Designing a minibinder for a plant leucine-rich repeat protein

The target is a leucine-rich repeat-containing N-terminal plant-type domain-containing protein from lamiids, possibly just one domain of it.

Target sequence: MHAVDSLKALSDNLVDPNNVLESWDSSLVNPCTWFHVTCNTNNNVIRIDLGNSGLSGQLVSDLGNLKHLQYLILSNNKLTGPIPTKLGGIPTLNQAFLLDNNPDPTRCA

Starting minibinder, 66 residues: SPPPWNVRIEWSGELFRKLLRLREKVEDKEVYRRRARELVKEEGEDTEEVRESLEQFIEALFAPPQ

The predicted pose of the binder on its target:
């Protein structure tokens, strides 16, 4: 139930020029049919995979409400601003947590 | 505008969570850096790769909001 609200808060704070988040329908009771969202058998969000999606904007503290989240993959995007410290309150978040934004390794040359 | 994040995190989830909780308690970036390095050593994850990614993480953690 509140997982939809937390992910809606995220999508509202992001700029999504590639429409990666177009399936994120906040009228649903849970986000478990949304593309890029994986749930366990109890319909708790365990994975969010938004790698290589052209997203910009900032993460939101509301992500800390996803208490079963195991993987948050955000690599190769254009995200900015501070990492929300409320993510530290997610007890299950202990694997392959990729915050690698969308750097071109040659861009500073 | 500030550059996007360039953070690779290949550490344990426990270390990652402890570093985020530390940020809630420490406002000064240089004090945070010192304490974070101690924490990495205490957790047994003190490698050159982890130290380098920690510096990138600190930059992201203290990045100003837009």
């Amino acid at each position: 139930m509140h997982a939809v609200d937390s992910l809606k808060a995220l999508s509202d704070n992001l700029v999504d020029p590639n429409n990666v988040l177009e399936s994120w329908d906040s009228s649903l009771v849970n986000p478990c049919t949304w593309f890029h969202v994986t749930c366990n058998t109890n319909n708790n969000v365990i994975r969010i995979d938004l790698g290589n999606s052209g997203l910009s904007g900032q993460l939101v503290s509301d992500l800390g409400n996803l208490k079963h989240l195991q993987y948050l993959i955000l690599s190769n995007n254009k995200l900015t601003g501070p990492i929300p410290t409320k993510l530290g309150g997610i007890p299950t978040l202990n694997q392959a947590f990729l915050l690698d934004n969308n750097p071109d390794p040659t861009r500073c040359a | 505008s500030p550059p996007p994040w360039n953070v690779r995190i290949e550490w344990s989830g426990e270390l990652f969570r402890k570093l985020l909780r530390l940020r809630e308690k420490v406002e000064d970036k240089e004090v945070y850096r010192r304490r974070a390095r101690e924490l990495v050593k205490e957790e047994g994850e003190d490698t050159e790769e982890v130290r380098e990614s920690l510096e990138q993480f600190i930059e992201a953690l203290f990045a100003p909001p837009q």

All structures and binding effects described here are computed, and none has been measured.

1. What do I9V and F16L do to the starting design? Prediction: Computed binding is essentially unchanged. The binder's loop residue 9 keeps its contact with the target's Leu99 and adds Ala96, while residue 16, in helix 1, trades the target's Leu93 for Phe97. The binder's Arg8 also gains a salt bridge to the target's Asp100. Both substitutions stay hydrophobic, which may explain the even exchange. The starting design remains the running best.

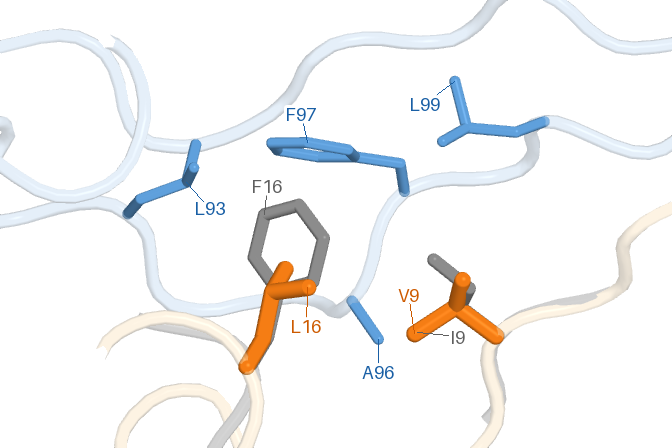
I9V and F16L near the target's Leu93, Ala96, Phe97 and Leu99, with old side chains in gray, new ones in orange and target residues in blue. The close-ups each come from a single predicted structure, whose polar contacts are dashed; the text follows the consensus of the predictions, so the two can differ.

2. How does the design fare with R17A and F57N? Prediction: It is predicted to bind more weakly. Arg17, in helix 1, lies against the target's Gly88 and Pro91 and hydrogen-bonds to the backbone of Pro91 and Leu93. Phe57, in helix 3, rests on the target's Ile83. The variant has no reliable pose, but alanine cannot make those side-chain bonds and asparagine is a poor hydrophobic partner, so either could be responsible. Neither is kept.

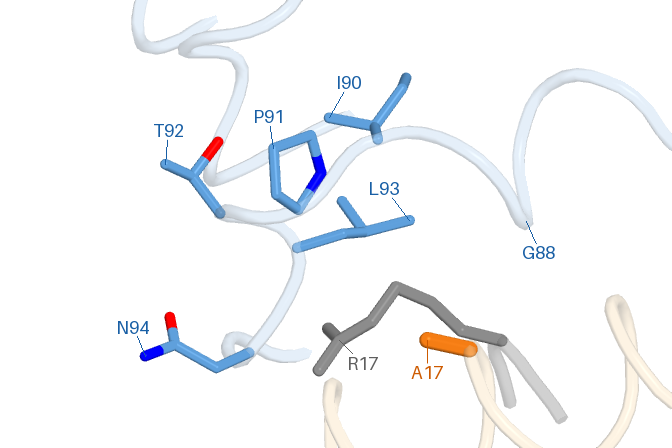
R17A beside the target's Gly88, Pro91 and Leu93.

3. What about the loop mutations R8K and P65I? Prediction: Predicted affinity stays about level. Binder residue 8 has no stable target contact as arginine or lysine, and Ile65 meets the target's Pro82 just as Pro65 does. With the same contacts retained, there seems little to gain or lose. The running best stands.

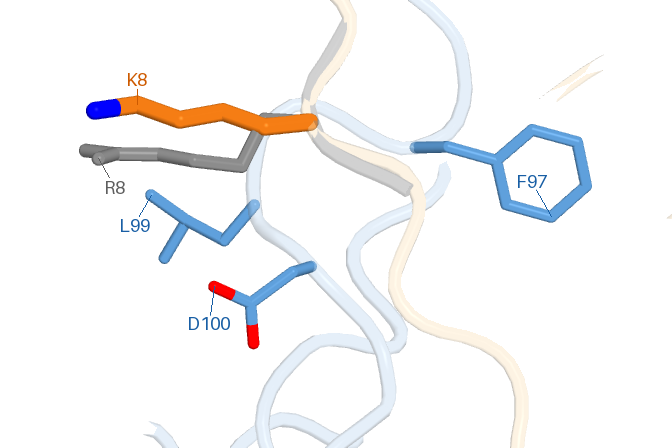
R8K with the target's Phe97, Leu99 and Asp100.

4. What follows from A60G and L61W in helix 3? Prediction: Computed binding goes down, and both are discarded. Ala60 sits against the target's Ile83, while Leu61 only grazes Pro82, Ile83 and Thr85. The variant's placement is uncertain. Glycine removes a methyl group and tends to loosen helices, and tryptophan may be too bulky for this spot.

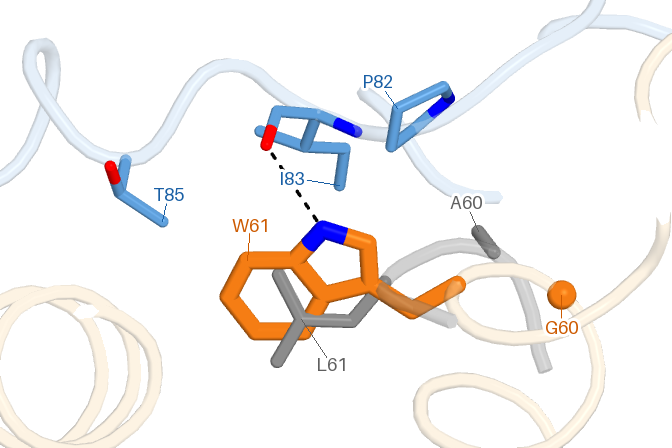
L61W and A60G near the target's Pro82, Ile83 and Thr85.

5. How do P3N and R21G affect binding? Prediction: The predicted effect is negative. The binder's Pro3, in a loop, has no lasting target contact, and Arg21, in helix 1, only brushes the target's Gly88. These contacts hardly explain the loss, and the variant gives no dependable pose. Added flexibility in the loop or helix is one possibility. The starting design stays in place.

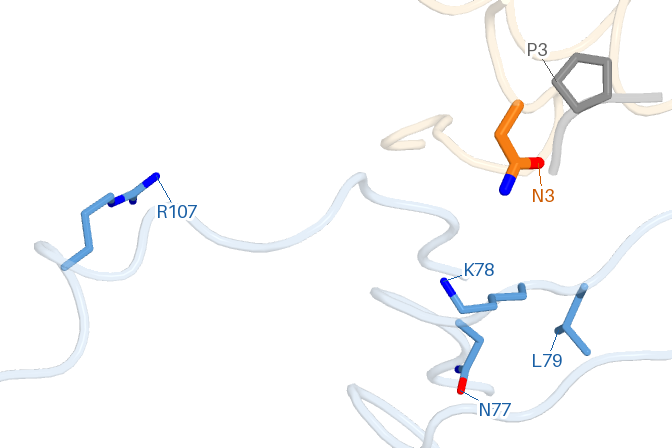
P3N with the target's Asn77, Lys78, Leu79 and Arg107.

6. What happens with E10R and W11F, neighbors in a binder loop? Prediction: Predicted affinity increases greatly. Neither original residue holds a steady target contact, nor does Arg10, but the backbone of Phe11 now hydrogen-bonds to the target's Gln95. The smaller ring may let the loop settle closer, although the charge reversal at position 10 could matter too. Both mutations enter the new running best.

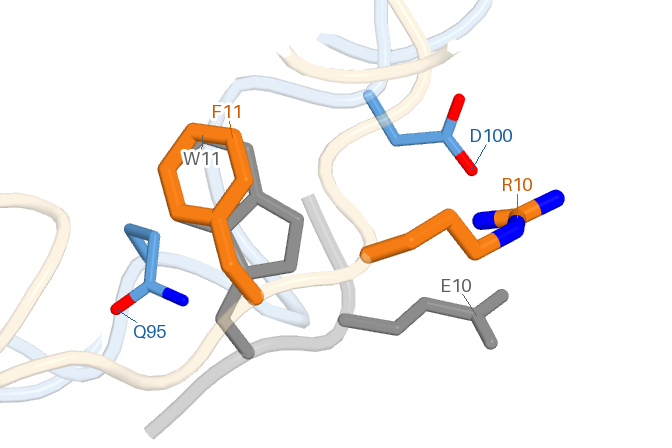
W11F and E10R near the target's Gln95 and Asp100.

7. What is the effect of P4G with R17F? Prediction: Computed binding goes down sharply, and neither is kept. In the running best, the binder's loop residue Pro4 touches the target's Lys78, and Arg17 lies along Gly88 and Pro91 while bonding to the backbone of Leu93. No trustworthy pose emerges for the variant. Phenylalanine offers bulk without a side-chain hydrogen-bond donor, and glycine may leave the loop too mobile.

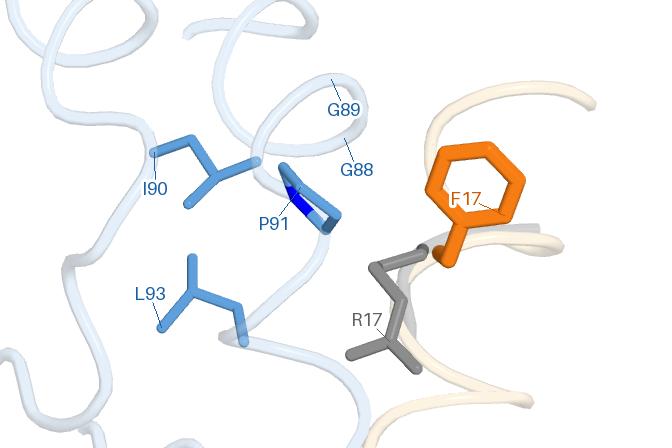
R17F beside the target's Gly88, Pro91 and Leu93.

8. How do P4Q and E24G compare with the running best? Prediction: The pair is computed to be strongly unfavorable. Gln4 keeps the contact with the target's Lys78 and adds a contact and hydrogen bond with Asn101. In helix 1, however, Glu24 touches and hydrogen-bonds to the target's Thr85, which Gly24 scarcely reaches. That loss, perhaps with a less stable helix, seems to outweigh any gain in the loop. Both are dropped.

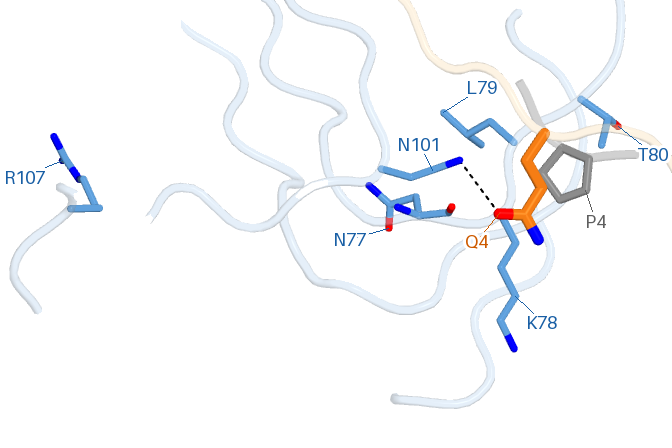
P4Q with the target's Lys78, Thr80 and Asn101.

9. What comes of E24H and A60F? Prediction: This variant is predicted to bind much more weakly and is set aside. Glu24 bonds to the target's Thr85, while Ala60 touches Ile83 and shares a backbone hydrogen bond with it. The new contacts cannot be read with confidence. Histidine may not reproduce the bond to Thr85, and a phenyl ring may crowd the close approach to Ile83.

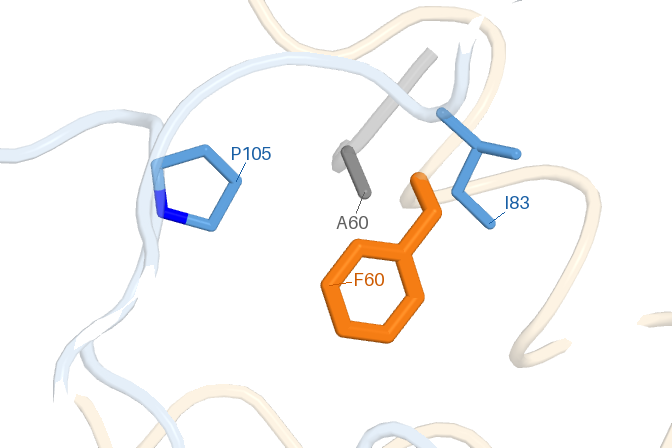
A60F near the target's Ile83 and Pro105.

10. What do I9V and F57Q do together? Prediction: Predicted affinity decreases steeply, leaving the running best unchanged. The binder's Ile9 contacts the target's Gln95 and Leu99, and Phe57 contacts Ile83, but the variant has no clear binding position. Valine 9 was tolerated in round 1, though in a different context. Suspicion therefore leans toward position 57, where a polar amide again replaces a hydrophobic ring.

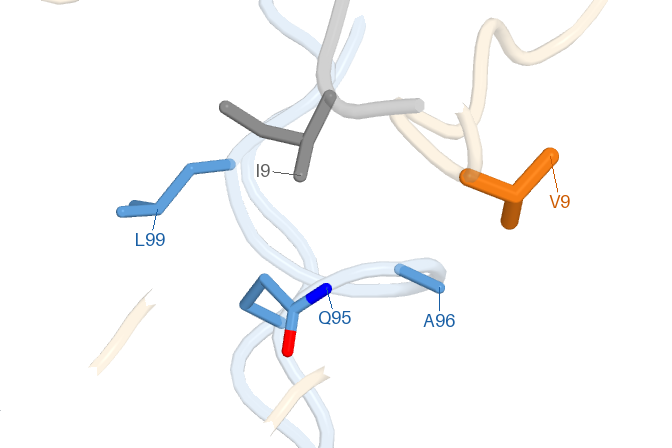
I9V, with the variant overlaid on the earlier design's pose, near the target's Gln95, Ala96 and Leu99.

11. What happens with P4Y and E24W? Prediction: Computed binding goes up. Tyr4 retains the contact with the target's Lys78 and extends to Thr80. Trp24 keeps a hydrogen bond to the target's Thr85, adds one to its backbone, and spreads across Thr85, Gly88 and Gly89, while the binder's Arg17 loses touch with Gly88. Glycines leave exposed backbone that plausibly suits a flat ring, and tryptophan can also donate a hydrogen bond. The pair is carried forward as the running best, with their separate shares unknown.

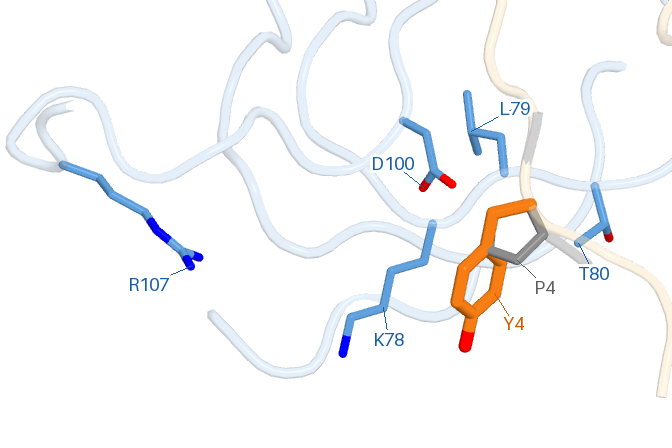
P4Y beside the target's Lys78, Leu79 and Thr80.

12. How do E27K and A60V fare? Prediction: The predicted effect is negative, so the pair is not adopted. The binder's loop residue 27 makes no steady target contact with either charge. Val60 still touches the target's Ile83 but lacks the backbone hydrogen bond that Ala60 makes, and the binder's Trp5 exchanges the target's Gly81 for Asn101. The lost bond may contribute, though an indirect effect of the charge reversal cannot be excluded.

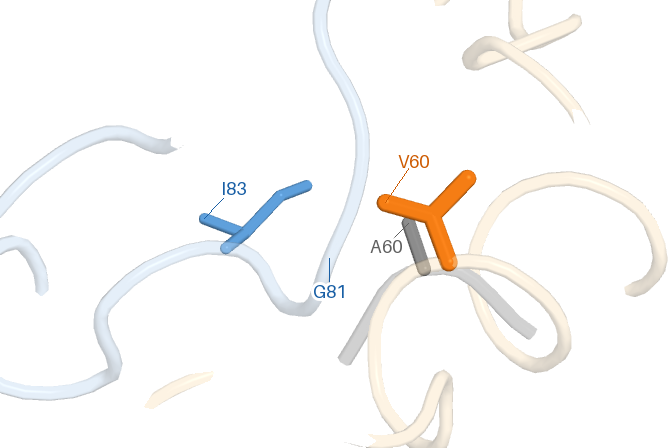
A60V near the target's Gly81 and Ile83.

13. What is the result of V7I and F16A? Prediction: Predicted affinity decreases. In the binder's loop, Val7 shares a backbone hydrogen bond with the target's Leu99, whereas Ile7 touches Leu99 and bonds to the backbone of Asp100 instead. Ala16 loses the contact Phe16 makes with the target's Leu93, and the binder's Trp5 leaves Gly81. Since leucine was tolerated at position 16, alanine may simply be too small to reach the target. Neither mutation is retained.

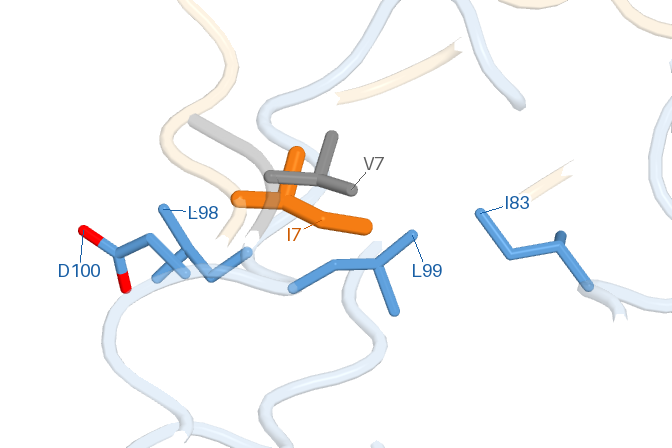
V7I with the target's Ile83, Leu98, Leu99 and Asp100.

14. What about N6D with R21L? Prediction: The combination is computed to be highly unfavorable and is dropped. The binder's loop residue Asn6 lightly touches the target's Asp100, and Arg21 now rests on the target's Gly88 and hydrogen-bonds to its backbone. The variant's pose is unresolved. Aspartate could be repelled by Asp100, and leucine's side chain cannot replace the arginine's bond.

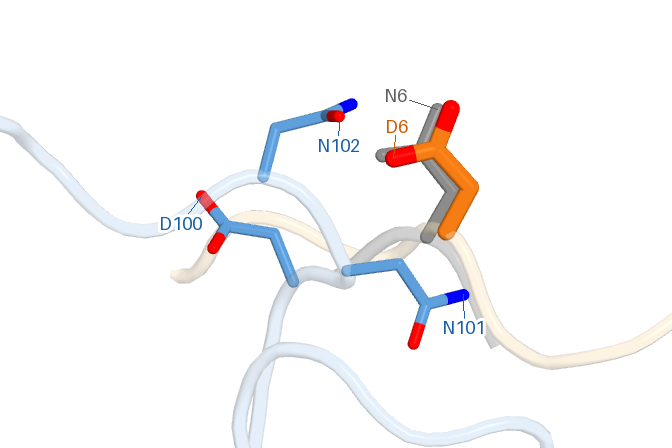
N6D near the target's Asp100, Asn101 and Asn102.

15. What do A60V and L61V do in helix 3? Prediction: The design is predicted to bind more tightly. Val60 keeps both the contact and the backbone hydrogen bond with the target's Ile83, and Val61 settles against Ile83, which Leu61 only skims. The binder's Phe16 and Leu20 also reach Ile83, and Leu20 adds Thr85, while Phe57 leaves Ile83. Because A60V was part of a loss in round 12, shortening residue 61 may be what lets this hydrophobic cluster close up. Both valines join the running best.

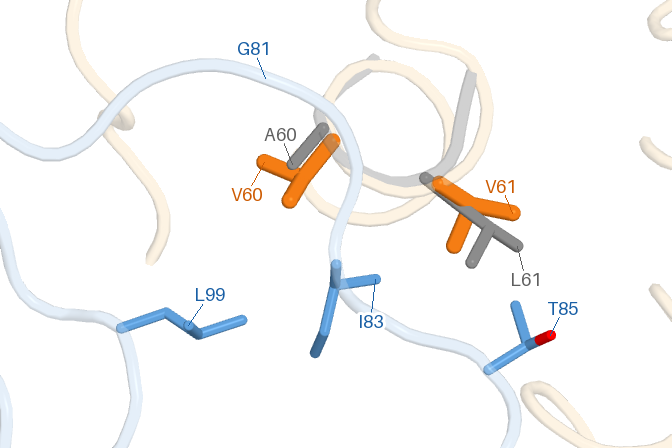
A60V and L61V with the target's Gly81, Ile83, Thr85 and Leu99.

16. How does the design respond to F11Y and W24F? Prediction: Computed binding goes down by a wide margin. Phe11 bonds through its backbone to the target's Gln95, and Trp24 covers Thr85 and Gly89 while hydrogen-bonding to Thr85. The variant cannot be placed reliably. Phenylalanine lacks tryptophan's ring NH and some of its area, and tyrosine's added hydroxyl may disturb the loop. Both are left out.

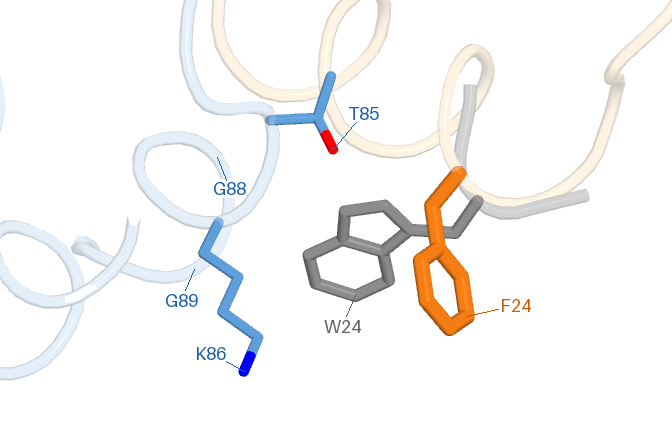
W24F, with the variant overlaid on the earlier design's pose, near the target's Thr85, Gly88 and Gly89.

17. What follows from F11W and R17I? Prediction: The predicted effect is strongly negative, and the running best holds. Position 11, whose backbone bonds to the target's Gln95, returns to the tryptophan that had no steady contact at the start. Isoleucine cannot supply Arg17's side-chain bond to the backbone of the target's Leu93, and may not reach Pro91. Without a credible pose, either change or both could account for the drop.

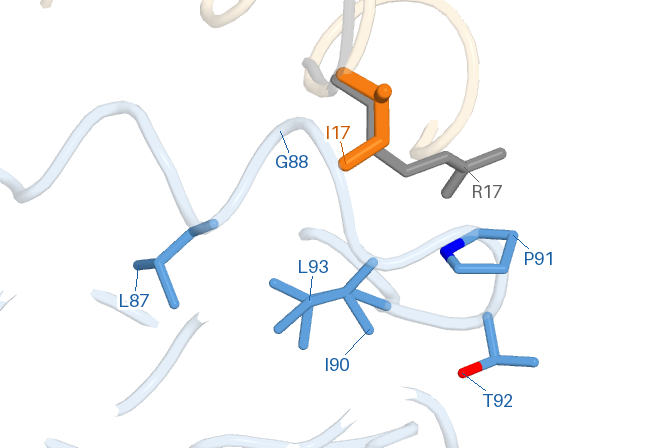
R17I, with the variant overlaid on the earlier design's pose, near the target's Gly88, Pro91 and Leu93.

18. What is the effect of G13P and P64V? Prediction: The variant is predicted to bind more weakly. In helix 1, Gly13 makes a backbone hydrogen bond to the target's Gln95, while Pro13 touches Asn94 and Gln95 without that bond, plausibly because proline has no backbone NH. Loop residue 64 remains at the fringe of the target's Gly81 and Pro82, and the binder's Pro65 gains contact with Pro82. Neither mutation is kept.

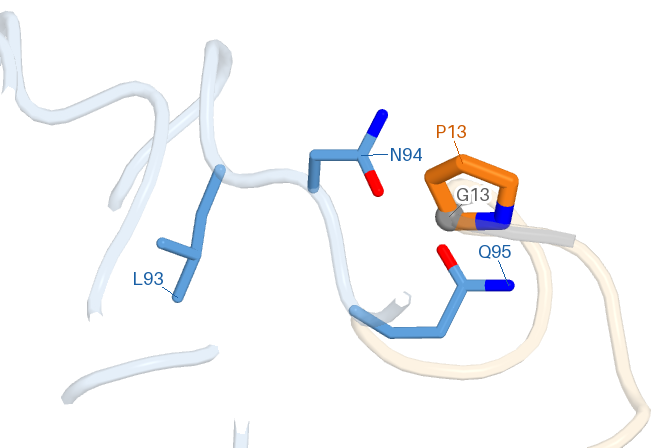
G13P beside the target's Leu93, Asn94 and Gln95.

The best design overall comes from round 15 and carries P4Y, E10R, W11F, E24W, A60V and L61V. It has a confidently modelled interface and is predicted to bind much more tightly than the starting design.

Final sequence: SPPYWNVRIRFSGELFRKLLRLRWKVEDKEVYRRRARELVKEEGEDTEEVRESLEQFIEVVFAPPQ

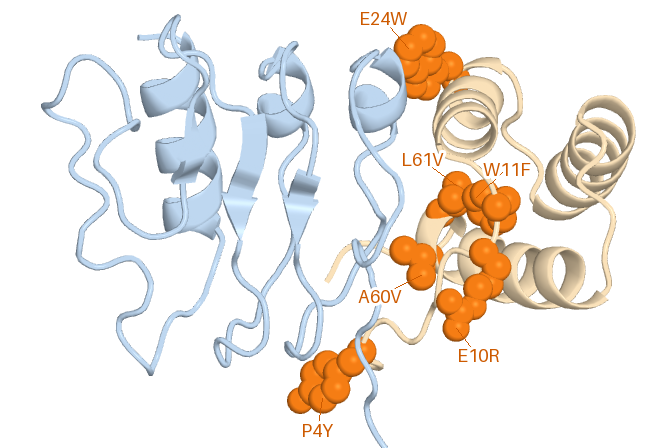
The final complex, with the target in pale blue, the binder in pale orange and side chains that differ from the start as orange spheres.

What does this target want from a binder? Mutations always came in pairs, so single-position preferences are inferences. The predictions favor a hydrophobic cluster around the target's Ile83, built from the binder's Phe16, Leu20, Val60 and Val61, with Phe57 nearby on the target's Leu99. The binder's Trp5, never mutated, also reaches Ile83 and Leu99 and bonds to the backbone of Leu79 and Gly81.

Along helix 1, the predictions favor long or broad side chains that donate hydrogen bonds: Arg17 to the backbone of the target's Leu93, Arg21 to that of Gly88, and Trp24 to Thr85. Toward the binder's N-terminus, they favor Tyr4 against the target's Lys78 and Thr80, Arg10 paired with Phe11, and backbone bonds from Phe11 and Gly13 to the target's Gln95. The binder's Arg8 forms a salt bridge with the target's Asp100, although lysine was tolerated earlier.

The predictions argue against replacing Arg17 or Arg21 with side chains unable to hydrogen-bond, or using glycine, histidine or phenylalanine at position 24. Aspartate at 6, larger rings at 11, proline at 13, alanine at 16, polar amides at 57 and bulky aromatics at 60 or 61 likewise appear only in variants with lower computed binding.